Editing a minibinder against the Sigma D regulator

The target is the Sigma D regulator from the Alteromonas/Salinimonas group.

Target sequence: MLNKLEQLQDKWGGHSATIDHWLQARQQLLIQYCELIGLRQTAPCLPEQHQVTQFCNLLMDYLSAGHFEVYDILVSDDNRGTALKHDVYPQLARITDEALSFNDAFATELQVADSSRFDQQLAALGETLEDRFALEDRLINHMLEQHGAQSIQQAQQAKTD

Starting binder sequence: SPTVEEVEREAYKYLLKIVSKAVKEDDTEVDEEDEAYLREIVEAVRALGGNPEAQERLKELFVAILENQGLPKHAERLERLLARV

Computed backbone of the complex, before any changes:
Amino acid sequence: MLNKLEQLQDKWGGHSATIDHWLQARQQLLIQYCELIGLRQTAPCLPEQHQVTQFCNLLMDYLSAGHFEVYDILVSDDNRGTALKHDVYPQLARITDEALSFNDAFATELQVADSSRFDQQLAALGETLEDRFALEDRLINHMLEQHGAQSIQQAQQAKTD
Amino acid sequence: SPTVEEVEREAYKYLLKIVSKAVKEDDTEVDEEDEAYLREIVEAVRALGGNPEAQERLKELFVAILENQGLPKHAERLERLLARV
């Protein structure tokens, strides 16, 4: 079964490729996060630097796609969309700072002496990502509700014309 | 030399830092820390000297990003700095 977001992407018209790539990046980000956290729970060794660097690159790409490309696609240009933007965007921006700190600390150099700090910040990042996805899902749901309302209005207008 | 994708990622990191700082400080003025981040973006674009078409596209993109984020003073400053690239 295709996931709900995949099925609804076919309804987004000219933005579907951008949203597809963004959602694929989210999925890959979660897979790589789970691989990193699983290594720390099941093995005594730190991840290899290239694995941490790859995760950090994907993290930065995901955040950038959201902030600079996707979020504005998801919110409508009306009073409801503007109110949602004013509530959600500052929260997304504030929690982005933890991801930037993780990237700055570990993307190019992970030392054995930093093992405890890495584990603490990796766990904290997981919580930050959960909060982020919840905020982003509010934007996604807003767009889905808007598309549903548009379809009903267009069908009703066609019947009265 | 770096790829266009590597330059974009480096510049996006600093754009994210600028936007996050502006929200945290509730301040849209360009300060010395912001200036340093803007200059890192300029250096990233300069590294594409062998690909001037990509440089021009990225200059326009990064300025537009700051404008869209409600940071027109940062966008104006970046545009002025990029004029030398």

All structures and binding outcomes described here come from computation, and none has been measured.

Problem: Each trial edits the parent sequence, meaning the best design so far. In the starting binder, R9 on helix 1 rests against target N57 and forms a salt bridge with target D61. What does R9->Q do?

Solution: The edit is predicted to diminish binding sharply and is dropped. Q9 only grazes target D61. Glutamine is shorter than arginine and uncharged, so the lost salt bridge is the likely cost.

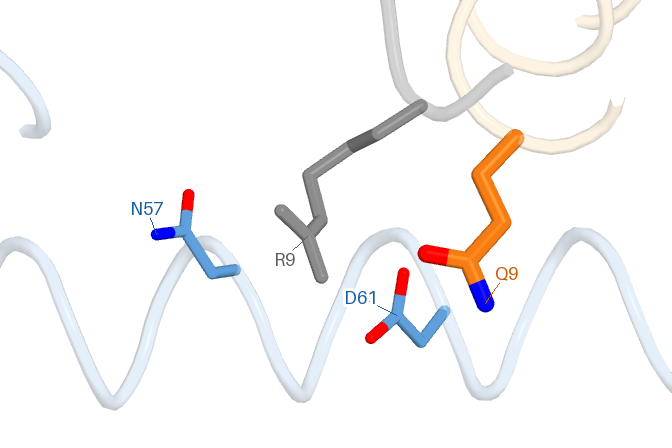
R9->Q beside target N57 and D61, with the old side chain gray, the new one orange and target residues blue. Dashes in these pictures mark polar contacts in a single prediction; the text follows the consensus of the predictions, so the two can differ.

Problem: Binder S20, also on helix 1, hydrogen-bonds to target D97 and to the backbone of target A93. How does S20->Y fare?

Solution: It ranks far lower, so serine stays. Y20 lies against target A93, R94 and D97 without those hydrogen bonds. Elsewhere, binder L16 meets target S64 and binder N68 hydrogen-bonds to target D72, but these gains do not compensate. The ring may be too bulky for this spot.

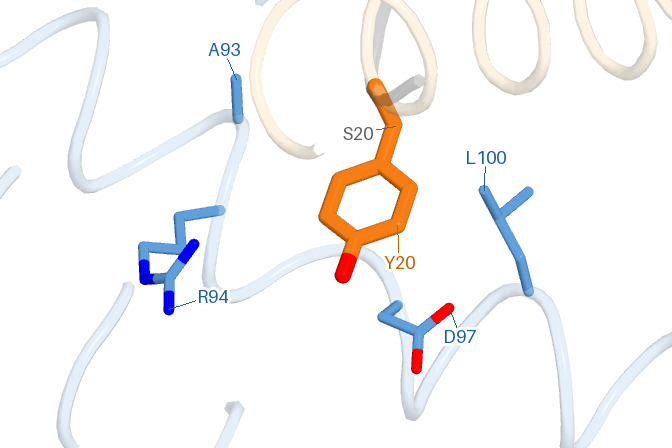
S20->Y with target A93, R94, D97 and L100.

Problem: On helix 3, binder Q69 hydrogen-bonds to the backbone of target H67 and leans on target F68. What follows from Q69->S?

Solution: Predicted binding diminishes greatly, and the parent sequence stands. S69 loses the hydrogen bond and hardly reaches target F68, probably because serine is too short to span the gap.

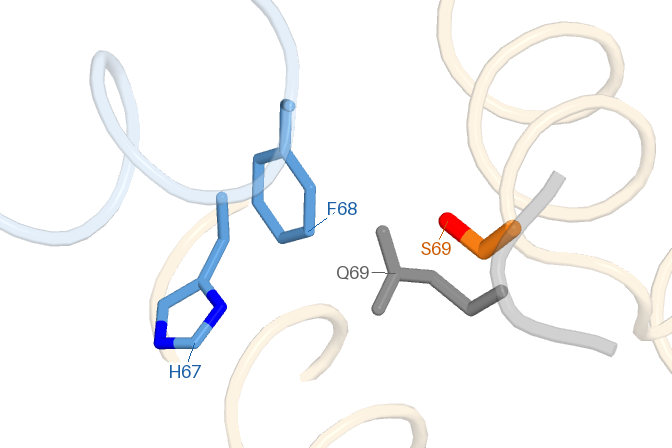
Q69->S near target H67 and F68.

Problem: Binder L16, on helix 1, nestles among target L63, H67, F68, T96 and L100. What happens with L16->S?

Solution: This trial ranks far lower and is discarded. The binder cannot be placed reliably on the target, so the contacts of S16 are unknown. A small polar side chain presumably leaves this largely hydrophobic patch unfilled.

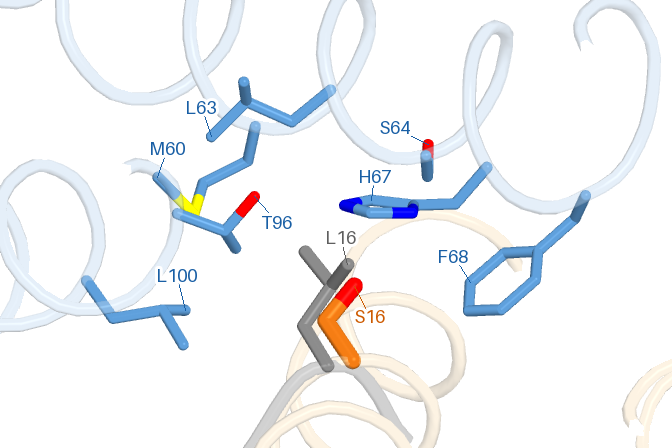
L16->S amid target L63, H67, F68, T96 and L100.

Problem: Binder Q69 still holds the backbone of target H67 and touches target F68. How does Q69->T compare with the parent sequence?

Solution: It ranks lower, and glutamine remains. T69 merely brushes target H67 and F68, with no hydrogen bond. Like serine, threonine offers a hydroxyl close to its own backbone and appears to lack the necessary reach.

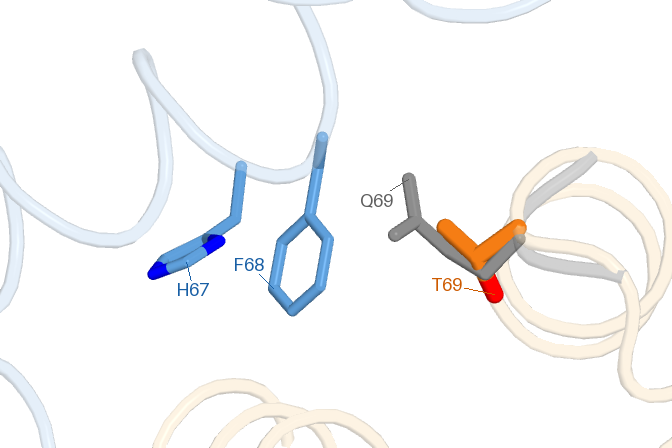
Q69->T beside target H67 and F68, with the old binder overlaid on the new pose.

Problem: Binder S20 has its hydrogen bonds to target D97 and the target A93 backbone. What is the effect of S20->N?

Solution: The edit is predicted to boost binding and enters the parent sequence. N20 fits against target A93 and T96, although serine's hydrogen bonds disappear and binder L16 loses touch with target L63. Asparagine may fill the space better than serine without the bulk of tyrosine, but the contacts alone do not clearly explain the gain.

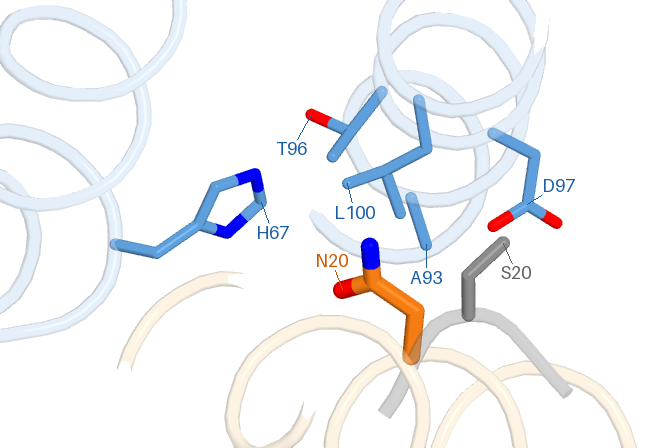
S20->N with target H67, A93, T96, D97 and L100.

Problem: In the parent sequence, which now carries N20, binder Y12 on helix 1 lies against target S64 and F68. What does Y12->K bring?

Solution: The design ranks higher, so K12 is carried forward with N20. Lysine keeps the contacts with target S64 and F68, and binder K24 gains one with target A93. The lysine's hydrocarbon stem can plausibly stand in for the ring, while its charge may suit the nearby acidic target E69, though no salt bridge appears.

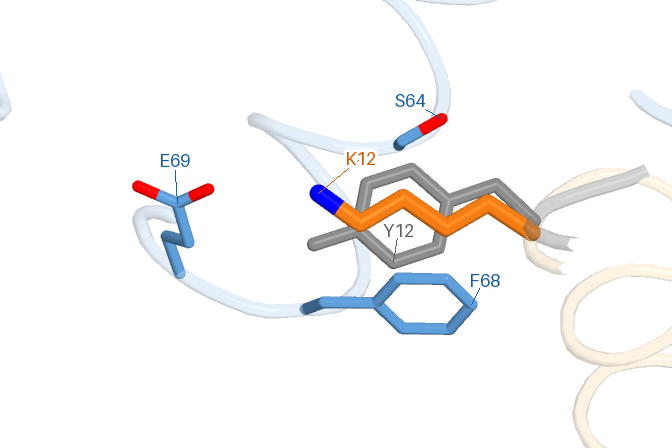
Y12->K next to target S64, F68 and E69.

Problem: Binder Q69 links helix 3 to the backbone of target H67 and to target F68. Where does Q69->R rank?

Solution: It ranks about level with the parent sequence and is not adopted. R69 stays against target F68 and trades the backbone hydrogen bond for a salt bridge with target D72. Taken with serine and threonine, this suggests that the position needs a side chain long enough to reach a polar partner, with some freedom in which partner.

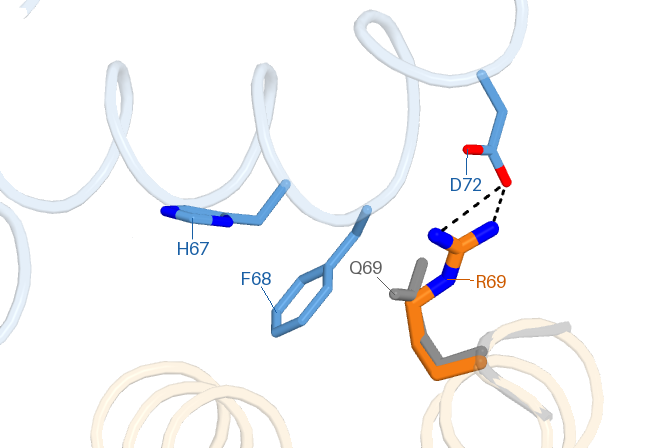
Q69->R with target H67, F68 and D72.

Problem: Binder N20 sits against target A93 and T96. What comes of N20->Y?

Solution: The edit is predicted to diminish binding, and asparagine stays. Y20 hydrogen-bonds to target H67 and presses against it and target L92, A93 and T96, while binder V19 parts from target F68. Tyrosine has now lost to both serine and asparagine here, which suggests that accommodating the ring disturbs the surrounding fit despite its added contacts.

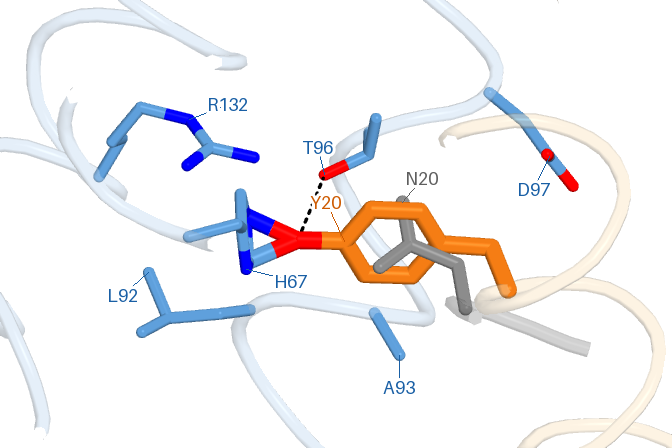
N20->Y among target H67, L92, A93 and T96.

Problem: In the current parent sequence, binder L16 touches target L63, H67, F68 and L100. How does the design respond to L16->E?

Solution: It ranks far lower, so leucine is retained. E16 hydrogen-bonds to target H67 and the target S64 backbone, and lies against target H67, F68, T96 and L100. Among other shifts, binder K12 gains a salt bridge with target E69 and binder V19 loses target F68. The new polar bonds probably cannot repay the cost of taking a charged group out of water and into a hydrophobic patch.

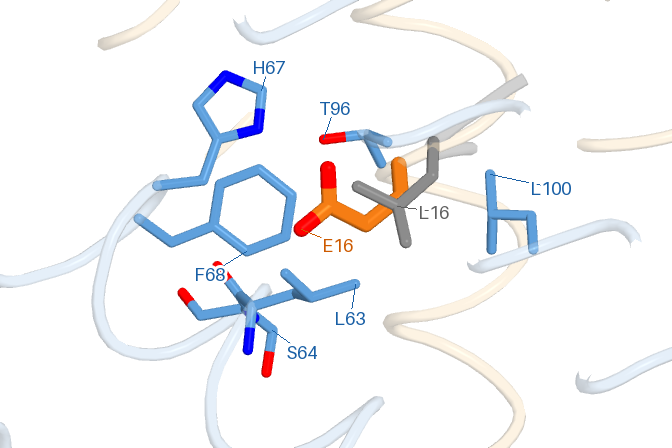
L16->E surrounded by target L63, S64, H67, F68, T96 and L100.

Problem: Binder K12 rests on target S64 and F68. What does K12->R change?

Solution: Predicted binding diminishes, and lysine is kept. R12 hydrogen-bonds to the side chain and backbone of target S64 and forms a salt bridge with target E69, but leaves target F68. Positive charge alone is evidently not enough. Lysine may do best of the three residues tried because it combines that charge with contact on the target's aromatic ring.

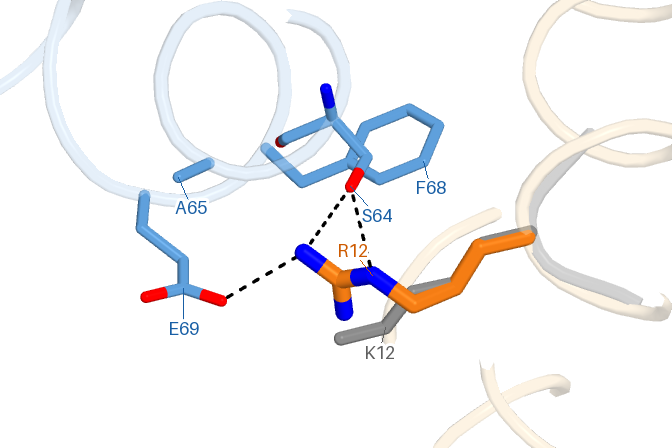
K12->R near target S64, A65, F68 and E69.

Problem: Binder L66, on helix 3, makes no lasting contact with the target. What does L66->A do?

Solution: The ranking is essentially unchanged, and the parent sequence stands. A66 also has no stable partner on the target, and binder K17 loses its contact with target L100. The leucine side chain seems to contribute little to the modelled interface.

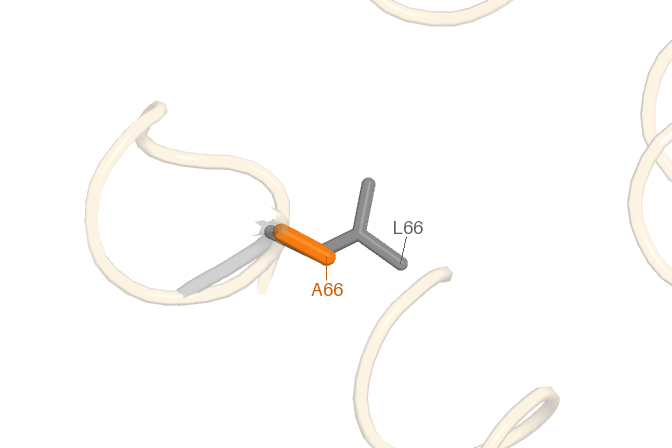
L66->A, with no target residue close enough to be drawn.

Problem: Binder R9 now lies along target N57 and M60 while keeping its salt bridge with target D61. How does R9->P turn out?

Solution: The edit is predicted to diminish binding severely and is rejected. P9 has no lasting target contact, and binder K12 comes away from target F68, although binder N20 gains hydrogen bonds to target A93 and D97. As with glutamine, the missing salt bridge is a likely cause. Proline, which lacks a backbone amide hydrogen, may also distort helix 1.

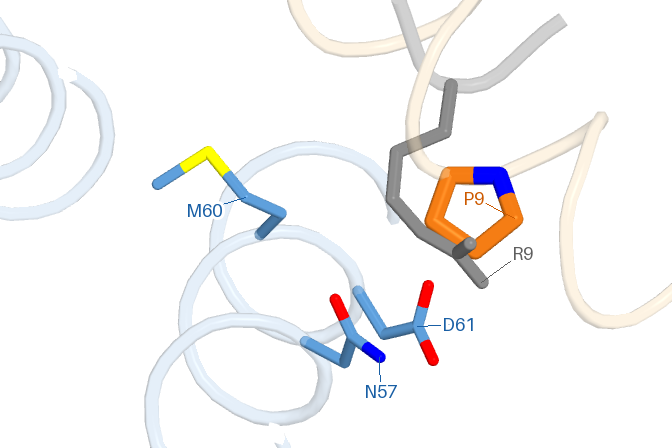
R9->P beside target N57, M60 and D61.

Problem: Binder V23, late in helix 1, touches target Y89, P90 and A93. What is the result of V23->T?

Solution: The two designs rank about the same, and valine stays. T23 meets the same target residues. Threonine has nearly the same branched shape as valine, so shape may matter more here than a fully nonpolar surface.

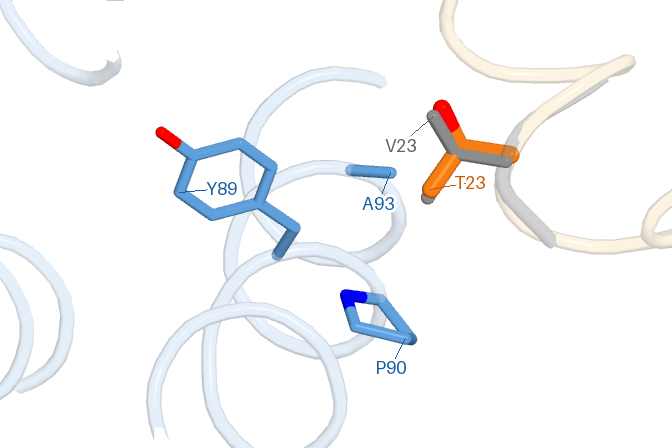
V23->T with target Y89, P90 and A93.

Problem: Binder K13, on helix 1, forms a salt bridge with target D104. How does K13->S fare?

Solution: Predicted binding holds roughly steady, and the edit is not carried forward. S13 gives up the salt bridge and only skims target L100. That bridge may be dispensable because binder K17 also pairs with target D104.

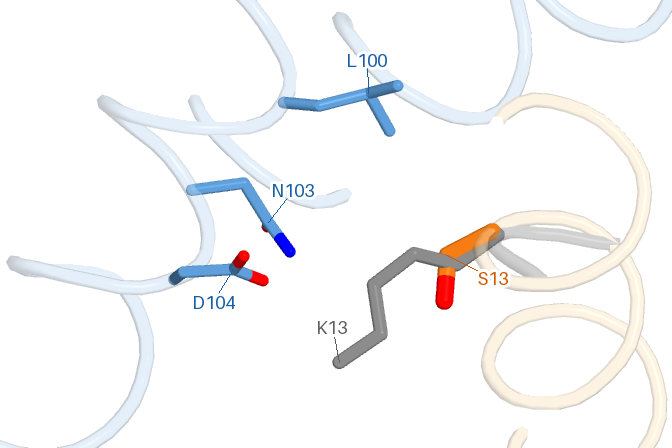
K13->S near target L100, N103 and D104.

Problem: One helical turn along, binder K17 leans on target L100 and pairs with target D104. What follows from K17->R?

Solution: This trial ranks alongside the parent sequence, which keeps lysine. R17 preserves both the packing and the salt bridge, while binder K13 picks up target L100 and binder L16 picks up target T96. Either long, positive side chain appears able to do this job.

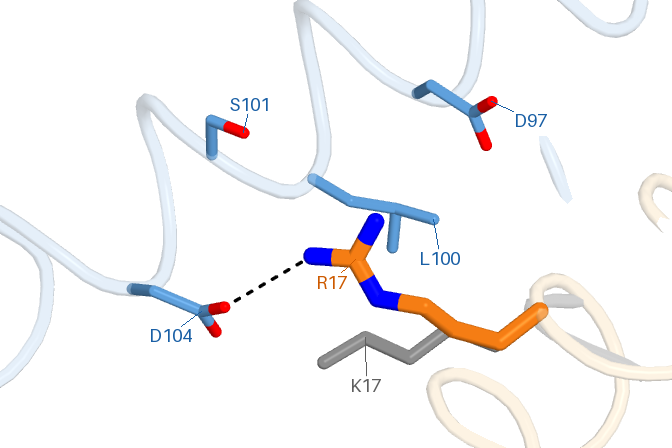
K17->R with target D97, L100, S101 and D104.

Problem: Binder L16 remains seated against target L63, H67, F68 and L100. Where does L16->M rank?

Solution: It comes out about even, so leucine stays. M16 keeps those contacts and adds target S64 and T96. Set against serine and glutamate, methionine suggests that the requirement is a sizeable hydrophobic side chain, whose exact shape can vary.

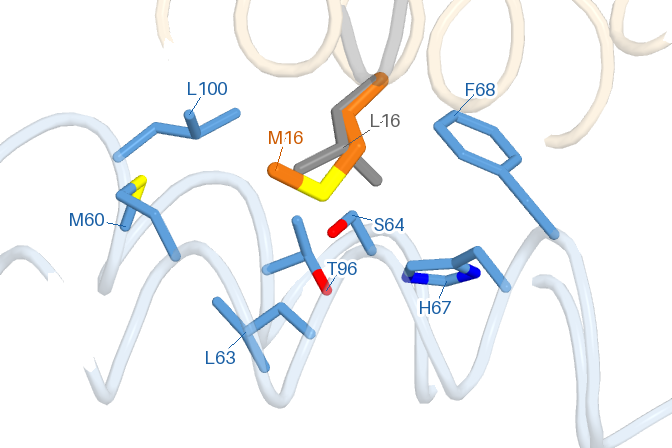
L16->M amid target L63, S64, H67, F68, T96 and L100.

Problem: Binder K24, on helix 1, touches target A93 and R94 and forms a salt bridge with target D97. What happens with K24->I?

Solution: Predicted binding is little changed, and the parent sequence is retained. I24 still meets target A93 and R94 but cannot form the salt bridge. That charge pair probably adds little, as is common where water competes for both partners.

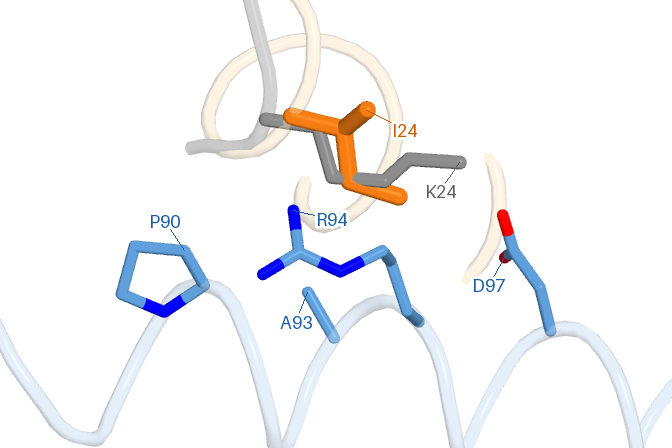
K24->I next to target P90, A93, R94 and D97.

The best design overall carries Y12->K/S20->N. It ranks far higher than the starting binder, and its interface is predicted with confidence.

Final binder sequence: SPTVEEVEREAKKYLLKIVNKAVKEDDTEVDEEDEAYLREIVEAVRALGGNPEAQERLKELFVAILENQGLPKHAERLERLLARV

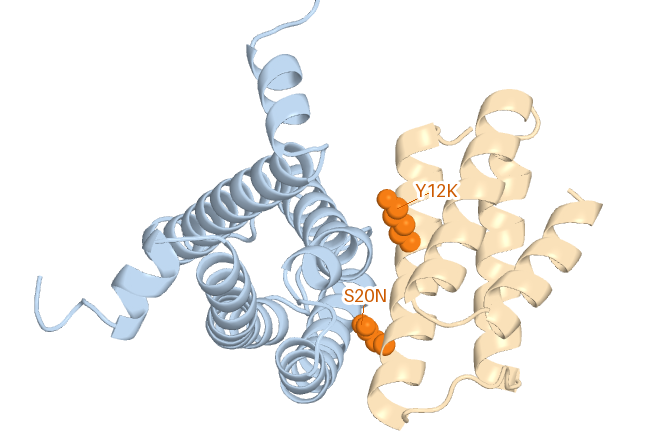
The whole final complex, with the target pale blue, the binder pale orange and the side chains that differ from the start as orange spheres.

The predictions favor a binder that lays helix 1 across the target's hydrophobic surface around F68 and L100. Binder position 16 is central and suits leucine or methionine, while binder L15, V19 and I65, which go untested, also surround target F68. Arginine is favored at binder position 9, paired with target D61. Lysine is preferred to tyrosine or arginine at binder position 12, and medium-sized asparagine does best of those tried at position 20. On helix 3, binder position 69 calls for a long polar side chain, glutamine or arginine, that reaches target F68 and a polar partner nearby.

Binder positions 13, 17, 23, 24 and 66 each tolerate the single edit tried there. The predictions disfavor glutamine or proline at binder position 9, a small polar or acidic residue at 16, a bulky ring at 20 and a short side chain at 69. They also caution against gaining polar bonds at the expense of contact with target F68, since every design seen to make that trade ranks lower.